Designing a minibinder against a putative acetyltransferase from Roseovarius

The chemical problem at this site is how to cover a greasy helical surface while accommodating the positive charges around it. The target, a putative acetyltransferase from Roseovarius, presents leucines, alanines, a proline and exposed aromatic rings alongside lysine and arginine side chains.

Target sequence: MSLRSAKLWHLPQLLHVLWANTRLSPVQARSKFTDAALMLRCVRRGWVWLAKEGDGFLVRDSARVHALYVHPKAQGRGTGQRLMQDTQARTDQLELWVQQDNQRAIRFYEALGFTEVARTDGHGNDEKQPDICMRWQASTGTL

Starting 88-residue minibinder: SDDDDELTEEELEILVETLLDMFGVDPGTEDDLTDFIAELLKVFRPPSLSDEEIKKIAKEAAKELIANKLGKDDAVKFLVEAILKALQ

This is the structural model for those sequences.
Amino acid sequence: MSLRSAKLWHLPQLLHVLWANTRLSPVQARSKFTDAALMLRCVRRGWVWLAKEGDGFLVRDSARVHALYVHPKAQGRGTGQRLMQDTQARTDQLELWVQQDNQRAIRFYEALGFTEVARTDGHGNDEKQPDICMRWQASTGTL
Amino acid sequence: SDDDDELTEEELEILVETLLDMFGVDPGTEDDLTDFIAELLKVFRPPSLSDEEIKKIAKEAAKELIANKLGKDDAVKFLVEAILKALQ
């Protein structure tokens, strides 16, 4: 298996990956402290799965994938694919939301068998941005 | 429940230690340490405290940390105690 349930002592590794992905936007000290506390709570809940290489993580609550981050320096090495595929092996269905203009992520999820099932125009969410809900379901009895 | 969302004392120690390490706080500068402690307290937002009261508490905690020259482990425990007291 290429992932493991994160433990509290993985918090520095998780934040290293997370903050490498957020370095392109303005980041305040309070936002980083809030991220750290949220990540710790997610680990406590058993929602966080860390790649064995330590260069990516996935946050999942049952069928809902809340986040998938891969360190920028590790991109192109299949870490995101392995994280998602190992997650797919553990459940019958997954759902996630992705920004409509993030075509790279949409193509990534499509290649993993996700399909669009809903959209919002951004008027009803806190970010005020159009999002797409994508769903994957395990194949039943086909081979 | 709210109880399932609260961090234990051990979990708070891990959080505080991680933040101290990753932000590289300058222990010789009271203002930088005050800012660090204030932002740390705001994550938990004590229910009865204003931003001004939080900053006052952070300033007094920073002075105490500097005056006592606490090692990292003792500083983490001191900061966790300050968070827990502020949440009362």

Initially, the binder's first helix lies across the target from Leu8 to Trp19 and over Ala36 and Ala37. Its second helix gathers around target Phe33, and its acidic N-terminal loop meets target Arg41, Arg44 and Arg45. All structures and binding effects here are inferred by computation, not observed in experiments. Each mutant is compared with the parent, meaning the best design so far.

1. L15M+T18D is a poorer predicted binder. In the parent, binder Leu15 covers target Ala36 and Ala37, and binder Thr18 rests on target Leu11 and Pro12. The mutant has no reliable pose. Putting a carboxylate against nonpolar residues is a plausible cost, though the methionine may also contribute.

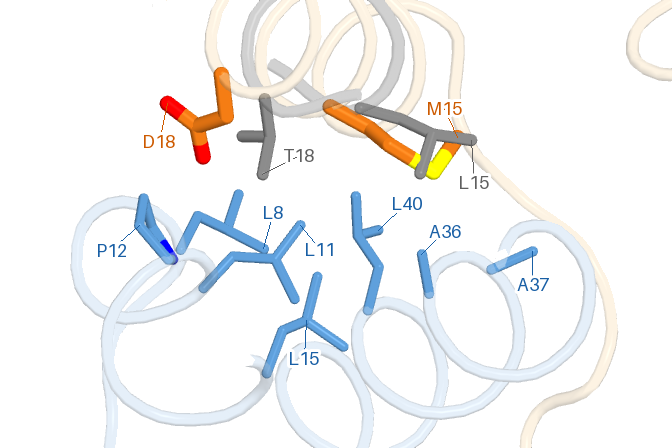
L15M+T18D overlaid on the parent's pose, with old side chains gray, new ones orange, and target residues including Leu11, Pro12, Ala36 and Ala37 blue. Dashes in these pictures mark polar contacts in a single prediction; only those that persist from model to model count as bonds in the text.

2. D5W+L40W comes out behind in the prediction. Binder Asp5 has a backbone hydrogen bond with target Arg41 and a salt bridge to target Arg45, while binder Leu40 touches target Phe33. Where the tryptophans sit is uncertain, but neither can supply the missing charge.

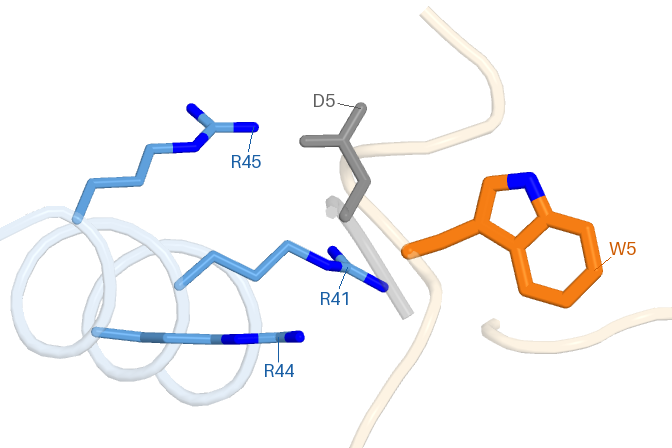
D5W on the parent's pose, beside target Arg41, Arg44 and Arg45.

3. D3R+L15Q is predicted to destabilize the complex. Binder Asp3 has no steady contact, so suspicion falls on the polar amide replacing binder Leu15 over the target's alanines. With two edits and no dependable model of the mutant, that remains an inference.

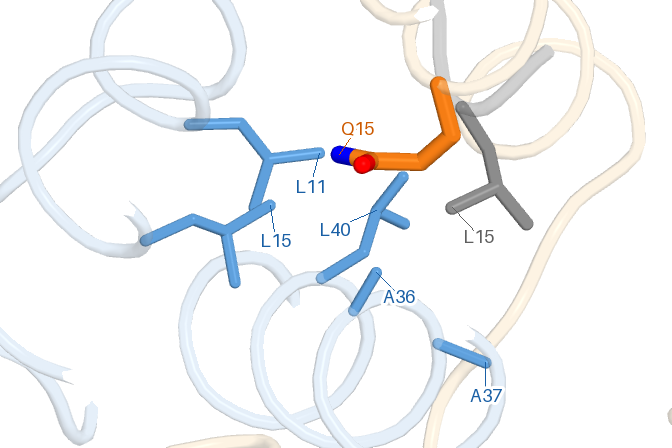
L15Q on the parent's pose, near target Ala36, Ala37 and Leu40.

4. With D4E+F36I, the modelled interaction gets weaker. Binder Asp4 makes a backbone hydrogen bond with target Arg44, and binder Phe36 lies against target Phe33. The new contacts are unresolved, but isoleucine may be a poor substitute for ring-to-ring packing.

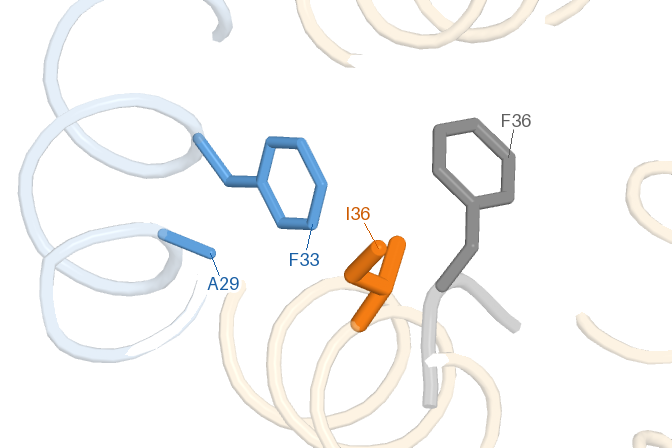
F36I beside target Ala29 and Phe33.

5. I14V+F23Q is a better predicted binder and becomes the parent. Binder Ile14 touches target Leu8, whereas the valine meets target Leu40. Binder Phe23 spans target Trp19, Lys32 and Phe33, and glutamine keeps only Phe33. These contacts do not explain the gain, although an amide might suit the neighbourhood of a lysine.

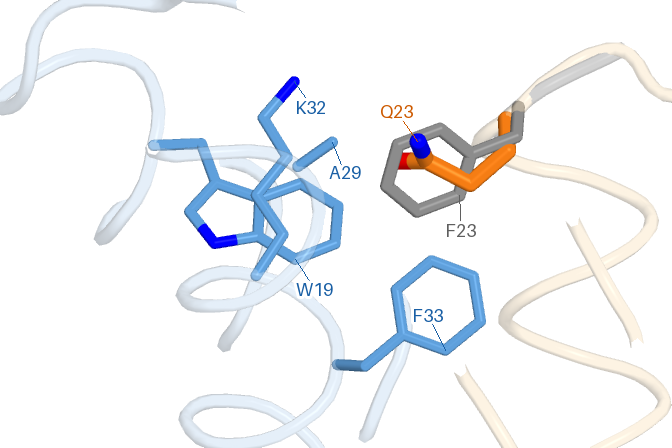
F23Q among target Trp19, Lys32 and Phe33.

6. For L20I+F44L the predicted effect is positive, and both edits carry forward. Binder position 20 has no steady target contact before or after, and Leu44 only grazes target Arg41, where the phenylalanine has no lasting contact. Elsewhere, binder Glu39 gains a hydrogen bond to target Ser31 and binder Val43 reaches target Thr34. Repacking within the binder may be adjusting its second helix.

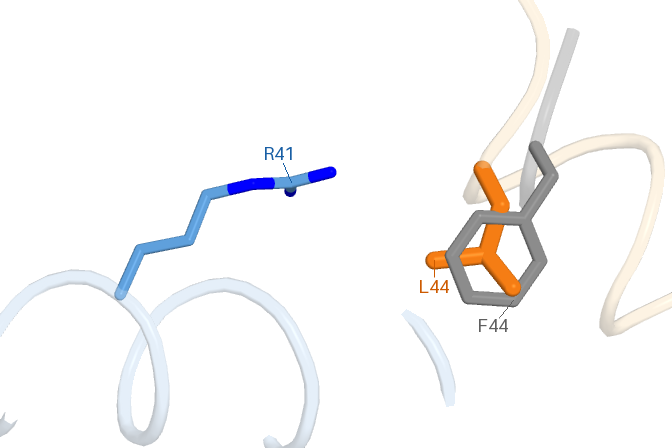
F44L near target Arg41.

7. E11G+L15Y comes out far behind in the prediction. Glycine gives up binder Glu11's salt bridge to target Arg44 and its packing against target Leu8 and Leu40. Binder Tyr15 meets target Leu11 instead of the alanines, and the binder sits differently. Lost charge pairing and added bulk could both be responsible.

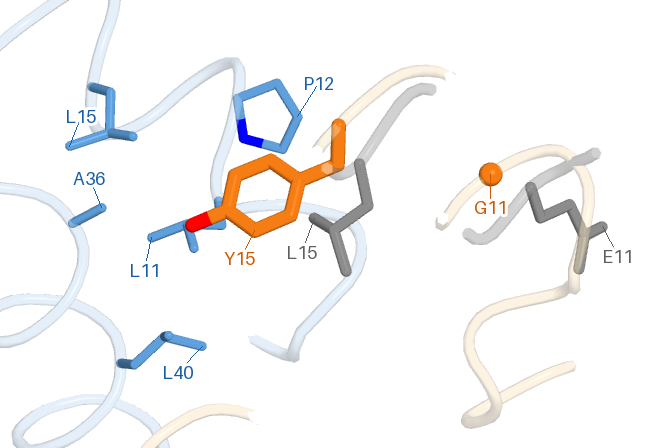
E11G+L15Y with the parent overlaid on the new pose, near target Leu11, Ala36 and Leu40.

8. Q23F+F36W weakens the modelled interaction. Binder Gln23, which touches target Lys32 in this parent, gives way to a ring that also reaches target Trp19 and Phe33. Binder Trp36 stays on target Phe33. However, binder Met22 loses target Pro12 and His16, and binder Asp5 loses its salt bridge, so larger rings may gain local contact at the expense of fit elsewhere.

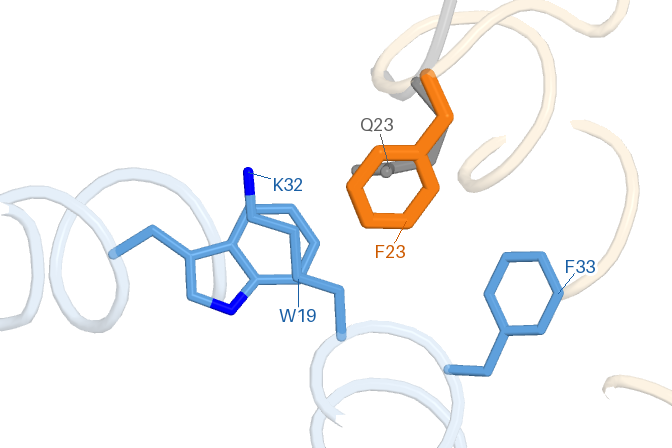
Q23F against target Trp19, Lys32 and Phe33.

9. D5W+V43F is a much poorer predicted binder. It removes the acid paired with target Arg45 and puts a ring where binder Val43 fits against target Phe33 and Thr34. Crowding there is possible, but no trustworthy pose emerges to show it.

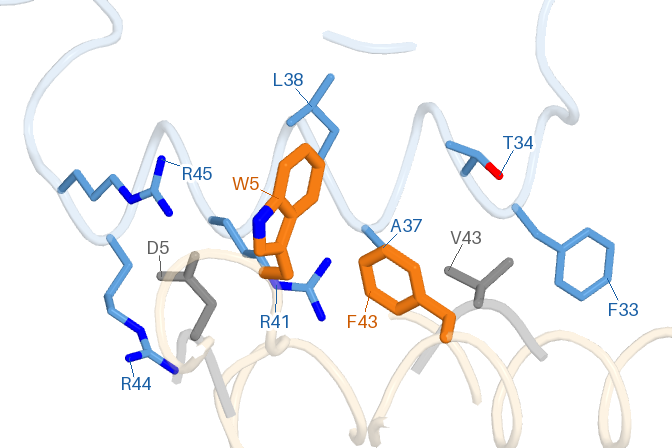
D5W+V43F on the parent's pose, with target Phe33, Thr34, Arg41 and Arg45.

10. L7Q+F36W+E39Y is predicted to destabilize the complex greatly. Binder Leu7 only brushes target Leu40, Arg41 and Arg44. Binder Phe36 and Glu39 both flank target Phe33, with the glutamate also bonding to target Ser31. The mutant's placement is uncertain, but two larger aromatics may overfill that space.

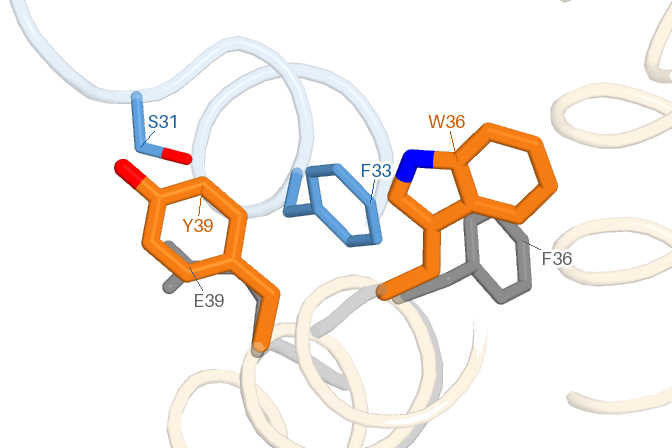
F36W+E39Y on the parent's pose, around target Ser31 and Phe33.

11. The predicted effect of E11P+L44F is strongly negative. Proline cannot reproduce binder Glu11's salt bridge to target Arg44 and may distort the first helix. The other edit reverses part of mutant 6, near target Arg41. Without a credible pose, the blame is hard to divide.

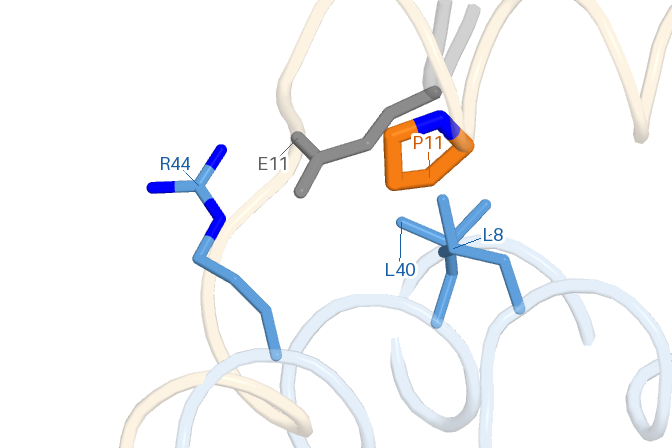
E11P on the parent's pose, facing target Leu8, Leu40 and Arg44.

12. With L40M+L44P, the modelled interaction gets much weaker. Binder Met40 keeps the leucine's contact with target Phe33, while Pro44 loses the light touch on target Arg41. The hydrogen bonds from binder Asp5 to target Arg41 and binder Glu39 to target Ser31 also disappear, perhaps because proline disturbs the second helix.

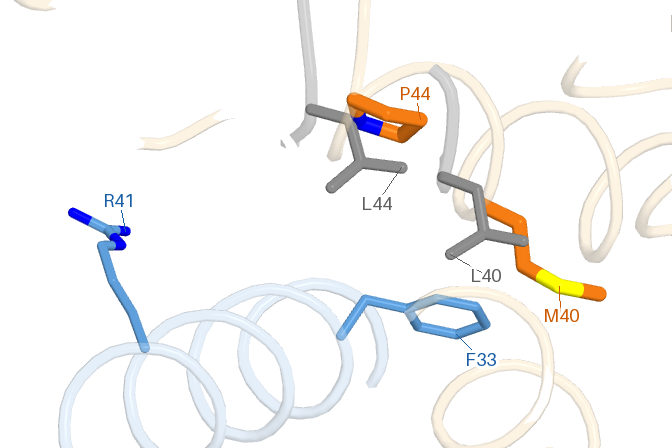
L40M+L44P beside target Phe33 and Arg41.

13. D5Q+T18M+M22V falls far behind in the prediction. Binder Gln5 merely skims target Arg44, giving up the aspartate's links to target Arg41 and Arg45. Binder Met18 adds target Leu15 to the threonine's contacts. Binder Met22 spans target Pro12, Leu15, His16 and Trp19, whereas valine reaches only target Trp19 and Lys32. The losses apparently outweigh the additions, which include binder Gln23 meeting target Phe33.

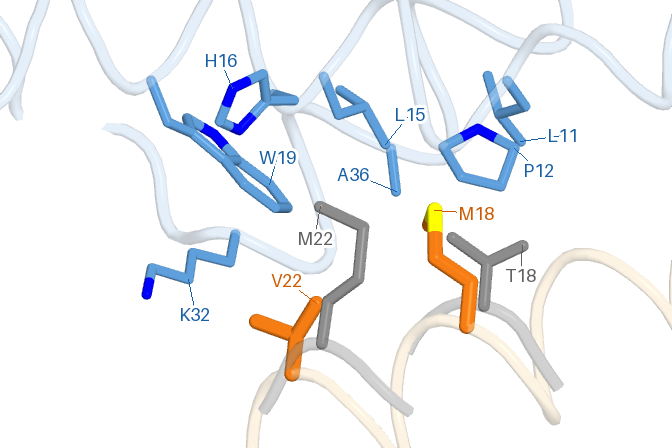
T18M+M22V along target Leu11, Pro12, Leu15, His16 and Trp19.

14. D2W+E39W makes a far poorer predicted binder. Binder Asp2 has no persistent partner, while Glu39 hydrogen-bonds to target Ser31 and leans on target Phe33. That makes E39W the likelier cause, although the mutant cannot be placed with confidence.

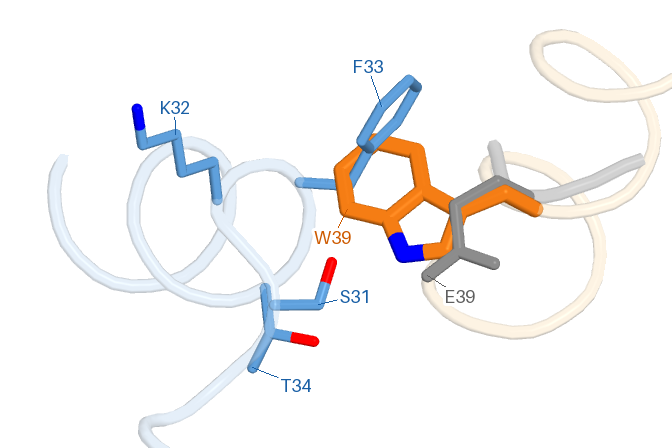
E39W on the parent's pose, near target Ser31 and Phe33.

15. E6Y+L15Y+F36L has a large negative predicted effect. The edits involve binder Glu6, which has a backbone hydrogen bond with target Arg44, the leucine over the target's alanines, and the ring against target Phe33. No clear pose results, and any of the three could contribute.

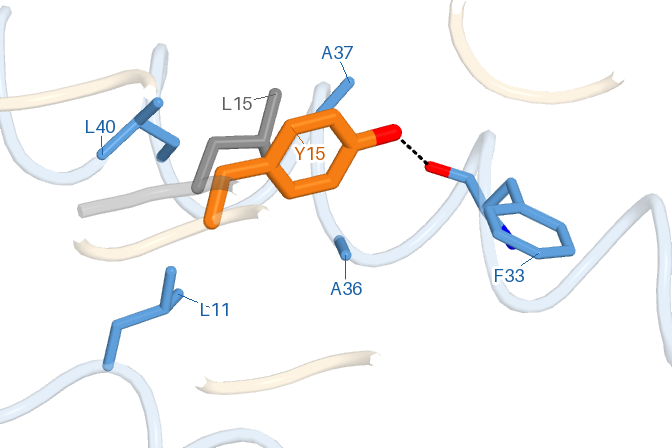
L15Y near target Leu11, Ala36, Ala37 and Leu40.

16. L7Y+V43T+K55E is predicted to stabilize the complex and becomes the parent. Binder Tyr7 settles against target Leu40, which leucine only brushes. Binder Thr43 keeps target Phe33 but not Thr34, and binder position 55 has no steady contact either way. Binder Gln23 gains target Phe33, while binder Leu15 loses target Ala37 and the hydrogen bonds to target Arg41 and Ser31 vanish. Tyrosine packing or extra negative charge may compensate, but neither is tested alone.

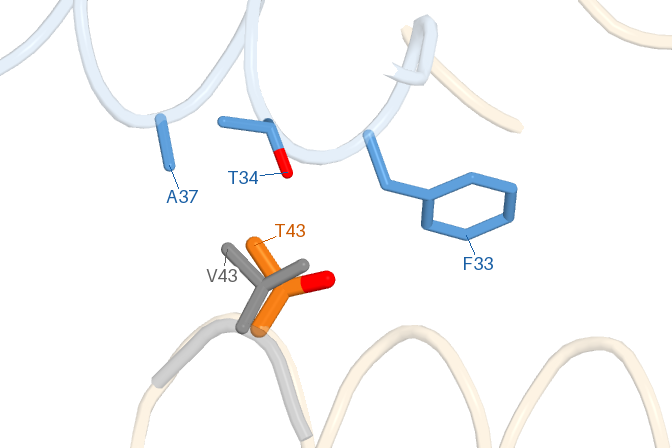
V43T beside target Phe33, Thr34 and Ala37.

17. Y7V+L15R leaves the modelled interaction far weaker. In the parent, binder Tyr7 and Leu15 both cover target Leu40, and the leucine also covers target Ala36. The new arrangement is undetermined, but valine offers less surface and arginine would probably bury a charge on a nonpolar patch.

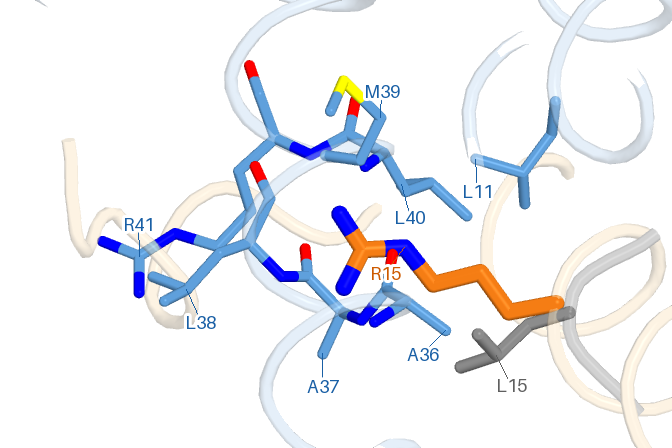
L15R on the parent's pose, over target Ala36, Ala37 and Leu40.

The best design is mutant 16, which carries L7Y+I14V+L20I+F23Q+V43T+F44L+K55E. It is a far better predicted binder than the start, and its interface is modelled with confidence.

Final sequence: SDDDDEYTEEELEVLVETLIDMQGVDPGTEDDLTDFIAELLKTLRPPSLSDEEIEKIAKEAAKELIANKLGKDDAVKFLVEAILKALQ

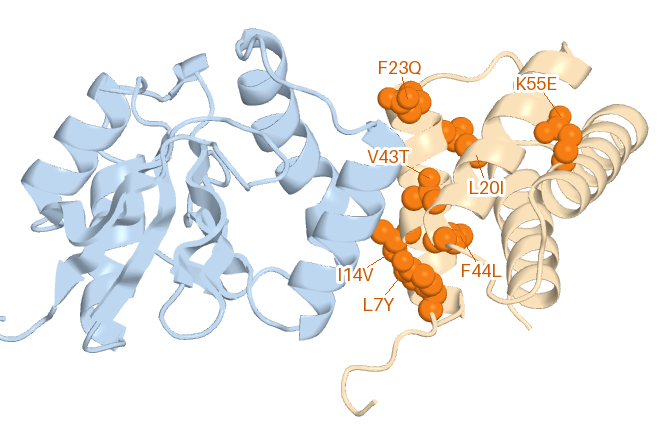
The final complex, with the target pale blue, the binder pale orange and side chains that differ from the start as orange spheres.

The predictions favor a mostly nonpolar first helix with modestly sized side chains. Binder Val14 meets target Leu8 and Leu11, binder Thr18 meets target Pro12, and binder Leu15 and Leu19 share target Ala36. The long, flexible binder Met22 reaches from target Pro12 to Trp19. At one end, binder Glu11 supplies an acid for target Arg44, supported by a backbone hydrogen bond from binder Asp4, while binder Tyr7 covers target Leu40. At the other, target Phe33 is surrounded by the binder's hydrophobic Leu19, Phe36 and Leu40 and its polar Gln23, Glu39 and Thr43.

Because every mutant combines edits, rules for single positions are tentative. On the binder, the predictions favor keeping Leu15, Phe36 and Glu11, since every mutant that replaces one falls behind. The same holds for Asp5, although it is not among the final contacts. They argue against charged or amide side chains at the nonpolar centre, large aromatics at binder positions 39 and 43, and proline in the interface helices.